# Refining a nanobody against a YolD-like protein from Niallia

The surface this nanobody covers on its target, a YolD-like family protein from Niallia, is largely helical. Acidic and polar side chains lie alongside a tryptophan and a histidine, and neighboring parts of the fold add aliphatic and aromatic groups.

Target sequence: MRSLELDEDKWNDIDVLIHEAMEYNQLLKYSLYNNGYINTLIGRTVYIDYLNNQLRIQDEKDYIHYVSFRKLVDVERA

Starting nanobody: QVQLVESGGGLVQPGRSLRLSCAASGYDVGLYRTAWYRQAPGKQRELVASIFFLGVEFYADSVKGRFTISRDNGKNTVYLQMNSLKPEDTAVYYCNVNGNDYWGQGTQVTVSS

Predicted starting complex, target first:
Amino acid sequence: MRSLELDEDKWNDIDVLIHEAMEYNQLLKYSLYNNGYINTLIGRTVYIDYLNNQLRIQDEKDYIHYVSFRKLVDVERA
Amino acid sequence: QVQLVESGGGLVQPGRSLRLSCAASGYDVGLYRTAWYRQAPGKQRELVASIFFLGVEFYADSVKGRFTISRDNGKNTVYLQMNSLKPEDTAVYYCNVNGNDYWGQGTQVTVSS
Repeated sequence: MRSLELDEDKWNDIDVLIHEAMEYNQLLKYSLYNNGYINTLIGRTVYIDYLNNQLRIQDEKDYIHYVSFRKLVDVERA
Repeated sequence: QVQLVESGGGLVQPGRSLRLSCAASGYDVGLYRTAWYRQAPGKQRELVASIFFLGVEFYADSVKGRFTISRDNGKNTVYLQMNSLKPEDTAVYYCNVNGNDYWGQGTQVTVSS
């Protein structure tokens, strides 16, 4: 039993989930940390900008959110 | 096709440092998880460190504070800086992408007096 692999497994699952959802144009639920609070965004990753360390996420109202990698604390199926 | 080439291993005395490189082709190190594993003779392969596309870094307890994973997306290369090396770090070090079956040939690190 290992606590060491729980965090690594979680982030690996998130990595895979984002790539799969982009491939199949699926909605995800993103948990974002901002100034001590966690907020939820439902949308689709439309672009991974790894040069600027941000995701571009289109919500259900077609607004584009520019989300820094550091703010992302969890991702789940919507 | 994915190709991974590890380099930078060698024979060093305890307390010294080495930097390993994993040069990748066929995928972008900035878009996918890359991990370093190691395997000593007669032992199971174990995860040492990971870097995810989101920039999150993971370290095994046995190397925390001594090893640092990093990447250079322009060179498509992932590094493992290994400081304060111990005899227990002796192993063949491998890099791996996405936890799949693509492995390089590895690079030997030997820490001995």

Residues are numbered sequentially along each chain, not by an antibody scheme. Every structure described here, and every gain, loss or lack of change in binding, is computed rather than measured. Each step mutates the template, the best design up to that point.

## Step 1: Arginine in place of Phe58

The binder's Phe58, in CDR2, rests against the target's Leu4 and Glu8. With arginine in its place, the predicted verdict on binding is strongly unfavorable. The variant has no reliable placement on the target. Although arginine could in principle pair with Glu8, the site appears to need the flat, nonpolar ring more than a complementary charge. The starting design remains the template.

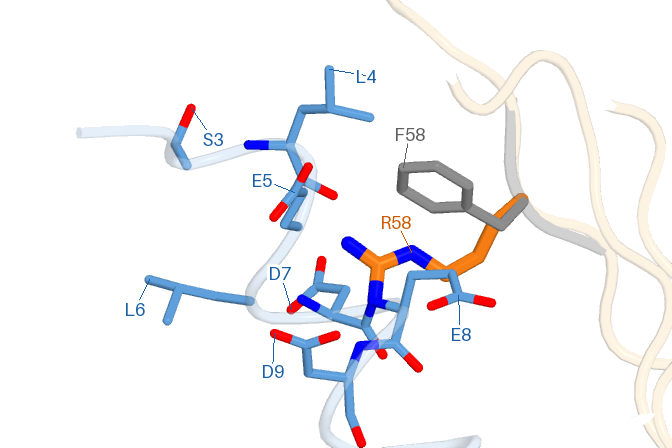
Arginine in place of Phe58 near target Leu4, Asp7 and Glu8, with the old side chain gray, the new one orange and target residues blue. The close-ups each come from a single predicted structure, whose polar contacts are dashed; only those that persist from model to model count as bonds in the text.

## Step 2: Alanine in place of Leu31, phenylalanine in place of Tyr32 and Leu54

In CDR1, Leu31 touches target Ile48 and Tyr50 and forms a backbone hydrogen bond to target His19, which the binder's Tyr32 also contacts. In CDR2, Leu54 meets target Trp11, Phe69 and Leu72. Assuming the binder acquires all three mutations, the complex is expected to be about as stable as before.

Ala31 loses Ile48 but keeps the hydrogen bond, and Phe32 still meets His19. Phe54 retains the leucine's partners and, like binder Phe52, gains target Asp15. Small gains and losses may cancel, and the template is unchanged.

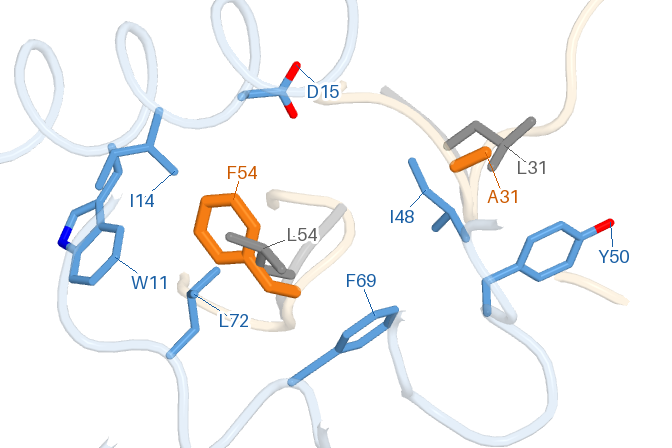
Phenylalanine in place of Leu54 and alanine in place of Leu31, with target Trp11, Asp15, Ile48, Tyr50 and Phe69.

## Step 3: Proline in place of Leu54

The binder's Leu54 sits against the hydrophobic cluster of target Trp11, Phe69 and Leu72. Proline is evaluated here for its effect on binding, and the computed call is highly unfavorable. No dependable binding mode emerges. Proline restricts the backbone and lacks an amide hydrogen, so it probably distorts CDR2. The template keeps leucine.

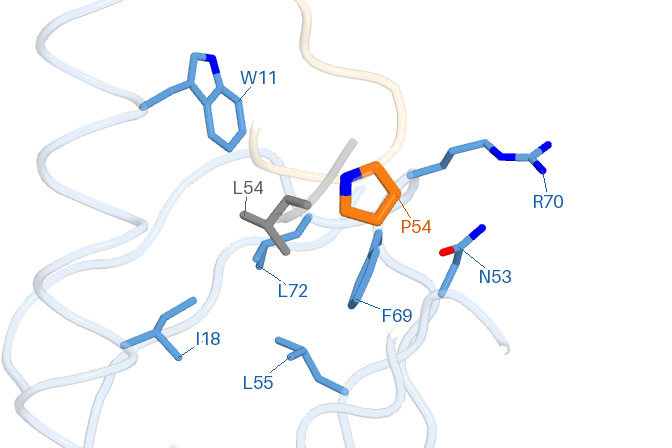
Proline in place of Leu54, near target Trp11, Phe69 and Leu72.

## Step 4: Tyrosine in place of Gly30, glutamate in place of Arg33, leucine in place of Phe52

In CDR1, Gly30 grazes target Tyr50, while Arg33 forms a salt bridge with target Glu8, touches Asn12 and makes a backbone hydrogen bond to Asp15. Phe52 of CDR2 covers target Glu8, Trp11 and Asn12. Against the target, the three mutations make for a worse predicted binder.

Its position is too uncertain to assign contacts. Glutamate would plausibly repel Glu8, and leucine offers less surface than phenylalanine, but the effects cannot be separated. None is carried forward.

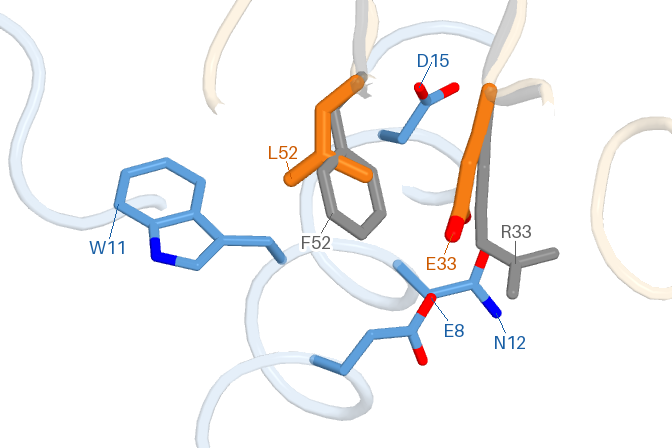
Leucine in place of Phe52 and glutamate in place of Arg33, with target Glu8, Trp11, Asn12 and Asp15.

## Step 5: Methionine in place of Val56

Val56, in CDR2, touches only the target's Trp11. Methionine here seems to enhance predicted affinity greatly.

Met56 keeps Trp11 and also reaches target Phe69. Its longer, flexible side chain, with a polarizable sulfur, likely fits against these aromatic rings in a way that short, branched valine cannot. The whole binder also shifts. Its Phe52 gains target Asp15, and its Phe53 gains target Met22 and a backbone hydrogen bond to Tyr50 while leaving Ile18. Binder Leu31 lets go of target Ile48 and Tyr50. Some of the benefit may come from this resettling. The variant becomes the template.

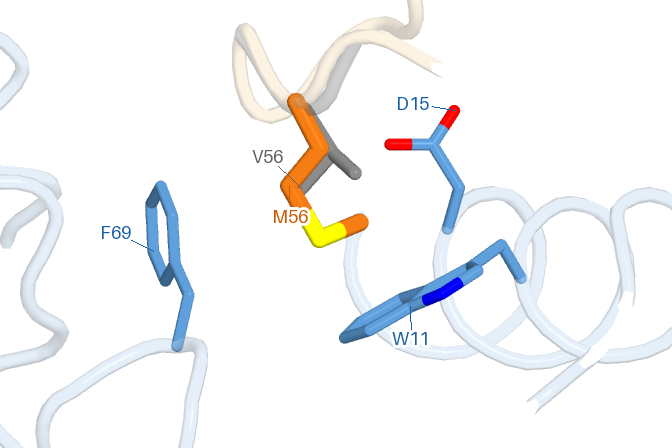
Methionine in place of Val56, with target Trp11, Asp15 and Phe69.

## Step 6: Serine in place of Thr34, threonine in place of Phe52, lysine in place of Asn98

Thr34 in CDR1 and Asn98 in CDR3 make no lasting contact with the target, whereas binder Phe52 now spans target Glu8, Trp11, Asn12 and Asp15. Looking at these mutations together, the computed verdict is strongly unfavorable.

The variant finds no well-defined position. Losing the broad ring at position 52 is the most obvious suspect, although the other mutations could disturb the loops. The template stands.

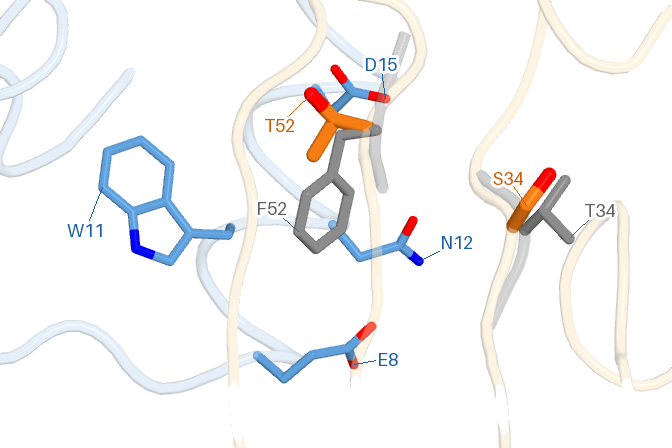
Threonine in place of Phe52 and serine in place of Thr34, with target Glu8, Trp11, Asn12 and Asp15.

## Step 7: Isoleucine in place of Phe58

In the present template, Phe58 of CDR2 lies against target Glu8. If the binder acquires isoleucine here, the complex is predicted to be much less stable, and its arrangement becomes uncertain. Since both a charged and an aliphatic replacement fare badly, the shape of the aromatic ring probably matters beyond its hydrophobicity. Phe58 stays.

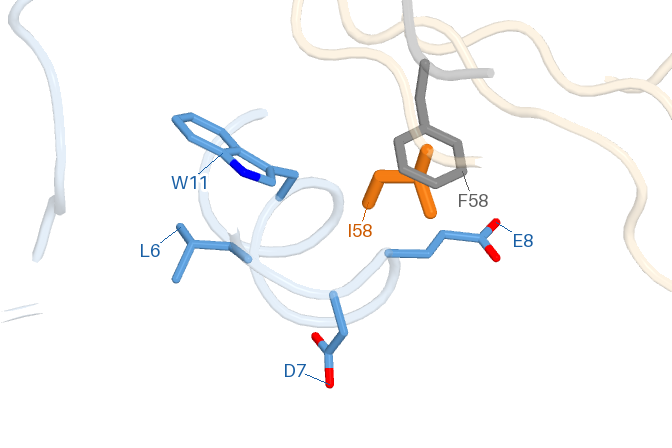
Isoleucine in place of Phe58, near target Leu6, Asp7, Glu8 and Trp11.

## Step 8: Tyrosine in place of Leu31

The binder's Leu31 now engages the target only through a backbone hydrogen bond to His19. When tyrosine is evaluated at this position, the predicted effect on binding is neutral. Tyr31 preserves the bond and adds packing against His19, which apparently contributes little. A backbone interaction can survive many side-chain changes. The template retains leucine.

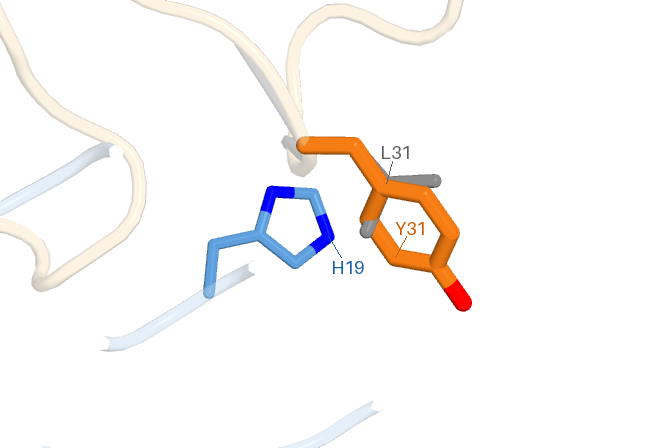
Tyrosine in place of Leu31, beside target His19.

## Step 9: Tryptophan in place of Leu31

The same CDR1 leucine, with its backbone bond to target His19, is next exchanged for tryptophan. Against the target, this makes for a far worse binder in the prediction.

Trp31 makes the same local contacts as tyrosine, but elsewhere the binder's framework Leu47 and CDR2 Ser50 lose their packing against target Glu8. The bulkier ring may nudge the binder out of alignment, though the contacts do not fully explain so large a loss. The mutation is discarded.

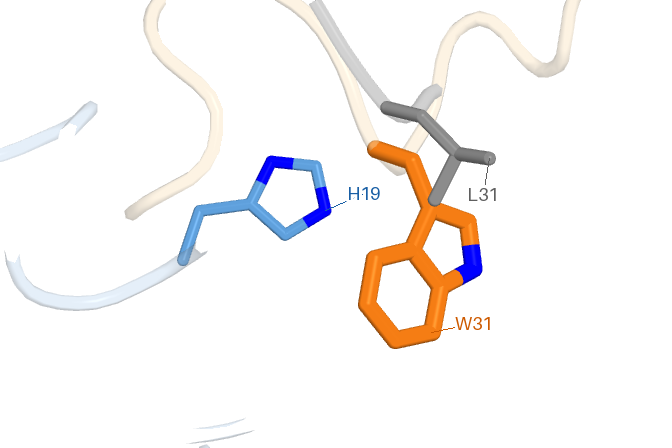
Tryptophan in place of Leu31, beside target His19.

## Step 10: Arginine in place of Gly99

Gly99, in CDR3, has no persistent partner on the target. Arginine in its place seems to enhance the modelled affinity.

Arg99 forms salt bridges with target Glu8 and Asp9 and lies along Asp9 and Asn12. Its long, positively charged side chain likely helps by connecting CDR3 to the acidic end of the helix without displacing other contacts. It joins Met56 in the template.

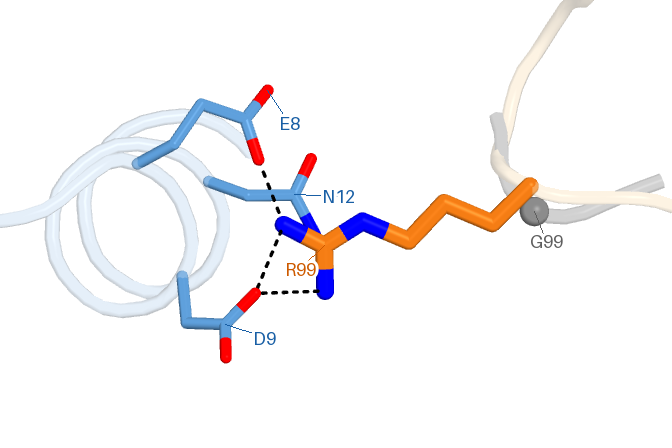
Arginine in place of Gly99, with target Glu8, Asp9 and Asn12.

## Step 11: Isoleucine in place of Leu54

In this template, Leu54 of CDR2 touches target Asp15, Ile18 and Ile48 and makes a backbone hydrogen bond to Asp15. Looking at isoleucine here, the predicted binding verdict is unfavorable.

The binder shifts, and Ile54 trades those interactions for target Trp11 and Phe69. Binder Phe52 loses target Asp15, and binder Phe53 loses Met22 and its own backbone bond to Asp15. CDR1 regains target Asn12, Ile48 and Tyr50, apparently without making up the difference. Isoleucine branches closer to the backbone than leucine, which may alter how the loop sits in this sequence. The template is unchanged.

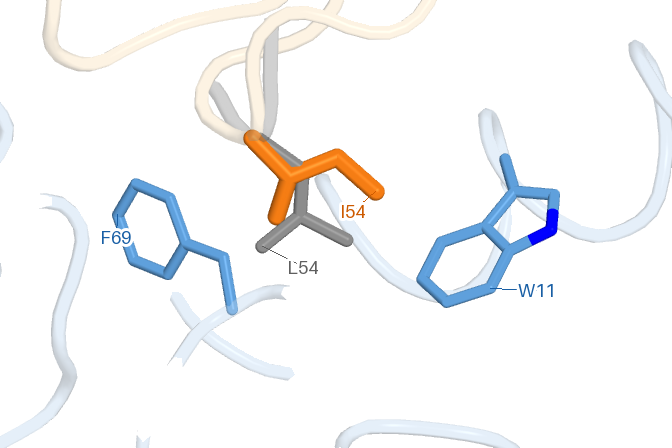
Isoleucine in place of Leu54, with target Trp11 and Phe69.

## Step 12: Serine in place of Asn100

Asn100 follows the new arginine in CDR3 but makes no consistent target contact. Assuming the binder acquires serine here, the modelled complex is about as stable as before. Serine finds no partner either, as is reasonable for an exchange of small polar residues outside the contact surface. The template keeps asparagine.

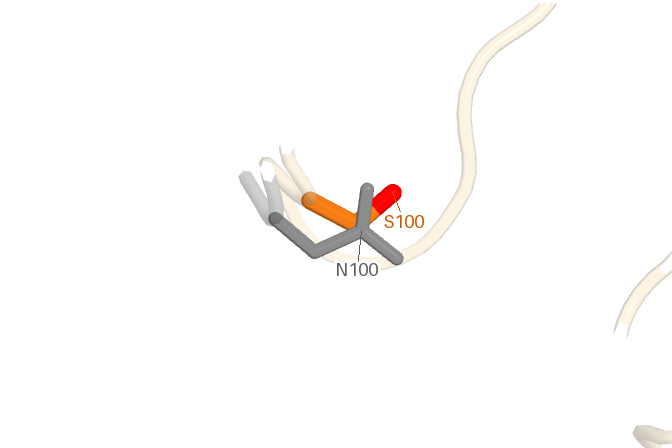
Serine in place of Asn100, with no target residue near enough to be drawn.

## Step 13: Isoleucine in place of Tyr32

Tyr32 of CDR1 leans on target His19. Isoleucine is evaluated in its place, and the computed call on binding is unfavorable. Ile32 makes no sustained contact with the target. Phenylalanine retains His19 in step 2, so an aromatic ring may supply reach, or support for the loop, that isoleucine lacks. Tyr32 stays.

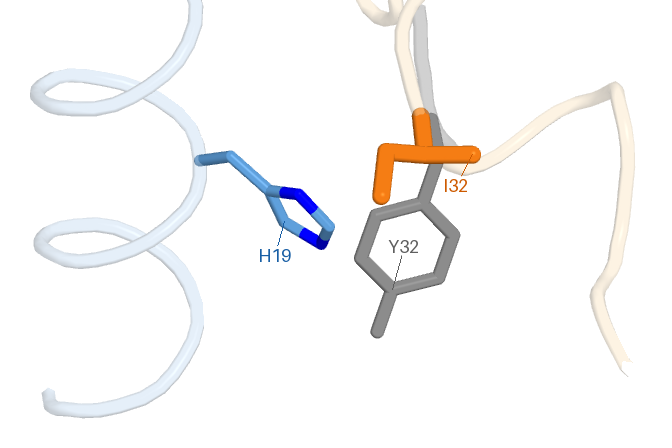
Isoleucine in place of Tyr32, near target His19.

## Step 14: Isoleucine in place of Phe52

Phe52 of CDR2 lies across target Glu8, Trp11, Asn12 and Asp15. Isoleucine here is predicted to make for a worse binder.

Ile52 holds only Trp11 and Asp15. Target Glu8 also loses its packing with binder Leu47 and Ser50 and its salt bridge with Arg99. New contacts from binder Phe53 to Asp15, and from Leu54 to target Trp11 and Phe69, do not compensate. The ring at position 52 probably helps to seat its neighbors around Glu8, and it remains in the template.

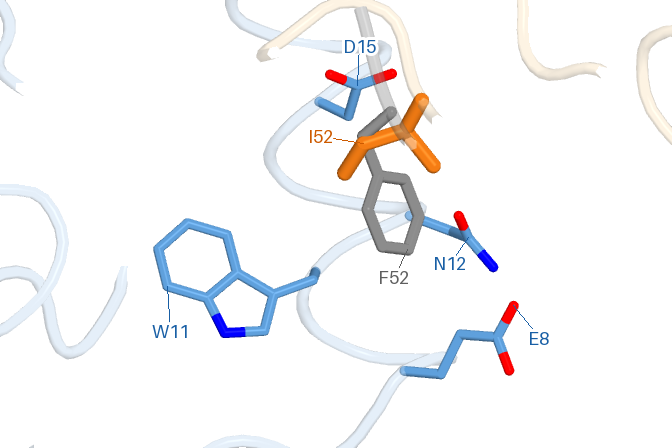
Isoleucine in place of Phe52, with target Glu8, Trp11, Asn12 and Asp15.

## Step 15: Serine in place of Arg33

Arg33 of CDR1 forms a salt bridge with target Glu8. Serine here seems to diminish predicted affinity. The short, uncharged Ser33 loses the bridge and only brushes target Asn12 and Asp15. This suggests that the binder's Arg99 does not make Arg33 redundant, and the template keeps both.

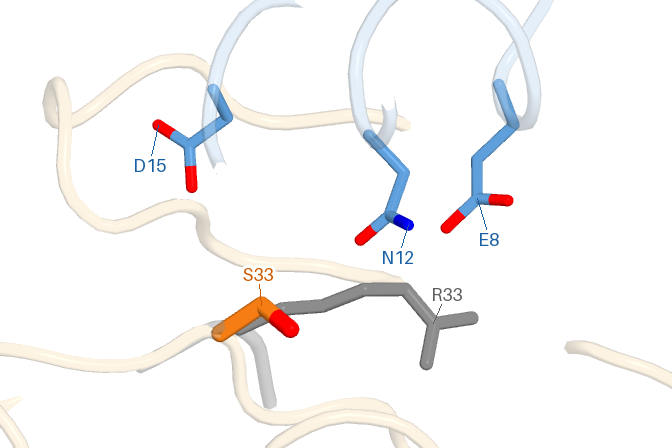
Serine in place of Arg33, with target Glu8, Asn12 and Asp15.

## Step 16: Threonine in place of Asp28, isoleucine in place of Leu54, serine in place of Asn100

Neither Asp28 in CDR1 nor Asn100 in CDR3 has a regular target partner. Leu54 of CDR2 contacts target Asp15, Ile18 and Ile48. Looking at the three mutations together, the predicted binding verdict is favorable.

Ile54 now keeps the backbone hydrogen bond to Asp15 and nestles among target Ile18, Ile48 and Phe69. Thr28 and Ser100 gain no stable contacts, and binder Tyr32 loses target His19. Removing Asp28 might ease repulsion from an acidic surface, but that mutation is never tested alone. Since Ile54 by itself is unfavorable and Ser100 neutral, the gain can be credited only to the combination. All three are carried forward.

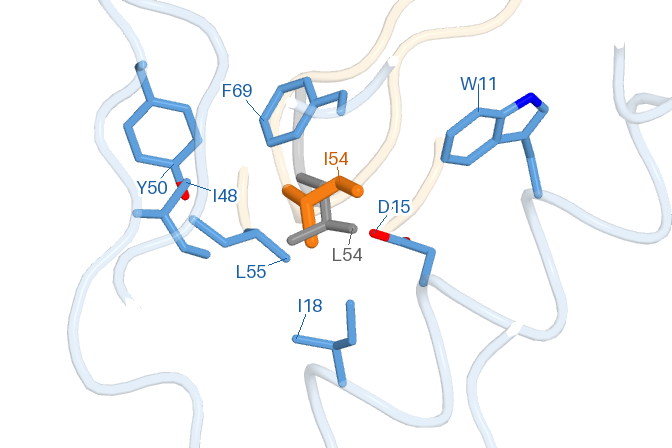
Isoleucine in place of Leu54, with target Asp15, Ile18, Ile48 and Phe69.

## What this target wants from a binder

The best design has threonine in place of Asp28, isoleucine in place of Leu54, methionine in place of Val56, arginine in place of Gly99 and serine in place of Asn100. It is predicted to bind far better than the starting nanobody, with a confidently modelled interface.

Final sequence: QVQLVESGGGLVQPGRSLRLSCAASGYTVGLYRTAWYRQAPGKQRELVASIFFIGMEFYADSVKGRFTISRDNGKNTVYLQMNSLKPEDTAVYYCNVNRSDYWGQGTQVTVSS

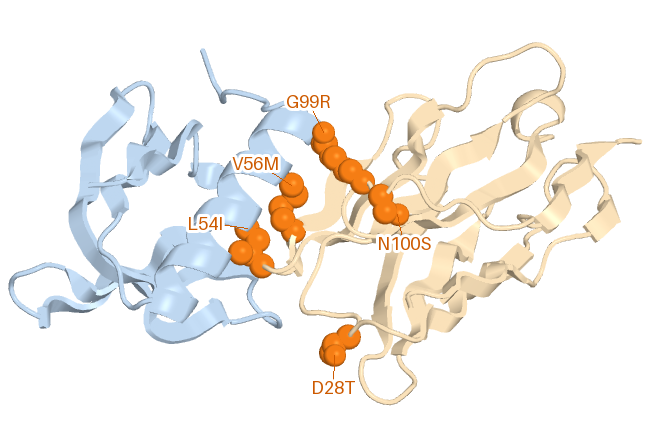
The whole final complex, with the target pale blue, the binder pale orange and side chains that differ from the start as orange spheres.

The predictions favor positive charge facing the target's Glu8 and Asp9, supplied by arginines at binder positions 33 and 99. They also favor aromatic rings at binder positions 52 and 58, which surround Glu8 together with the binder's Leu47 and Ser50.

On the hydrophobic part of the site, a long, flexible side chain at binder position 56 is preferred for reaching both target Trp11 and Phe69. The binder's Phe53, never mutated here, covers target His19, Met22 and Ile48. Binder position 54 suits a hydrophobic residue that preserves the backbone bond to target Asp15, with isoleucine favored only in combination.

The predictions argue against proline at binder position 54, tryptophan at 31, losing the positive charge at 33, and nonaromatic replacements at 32, 52 or 58.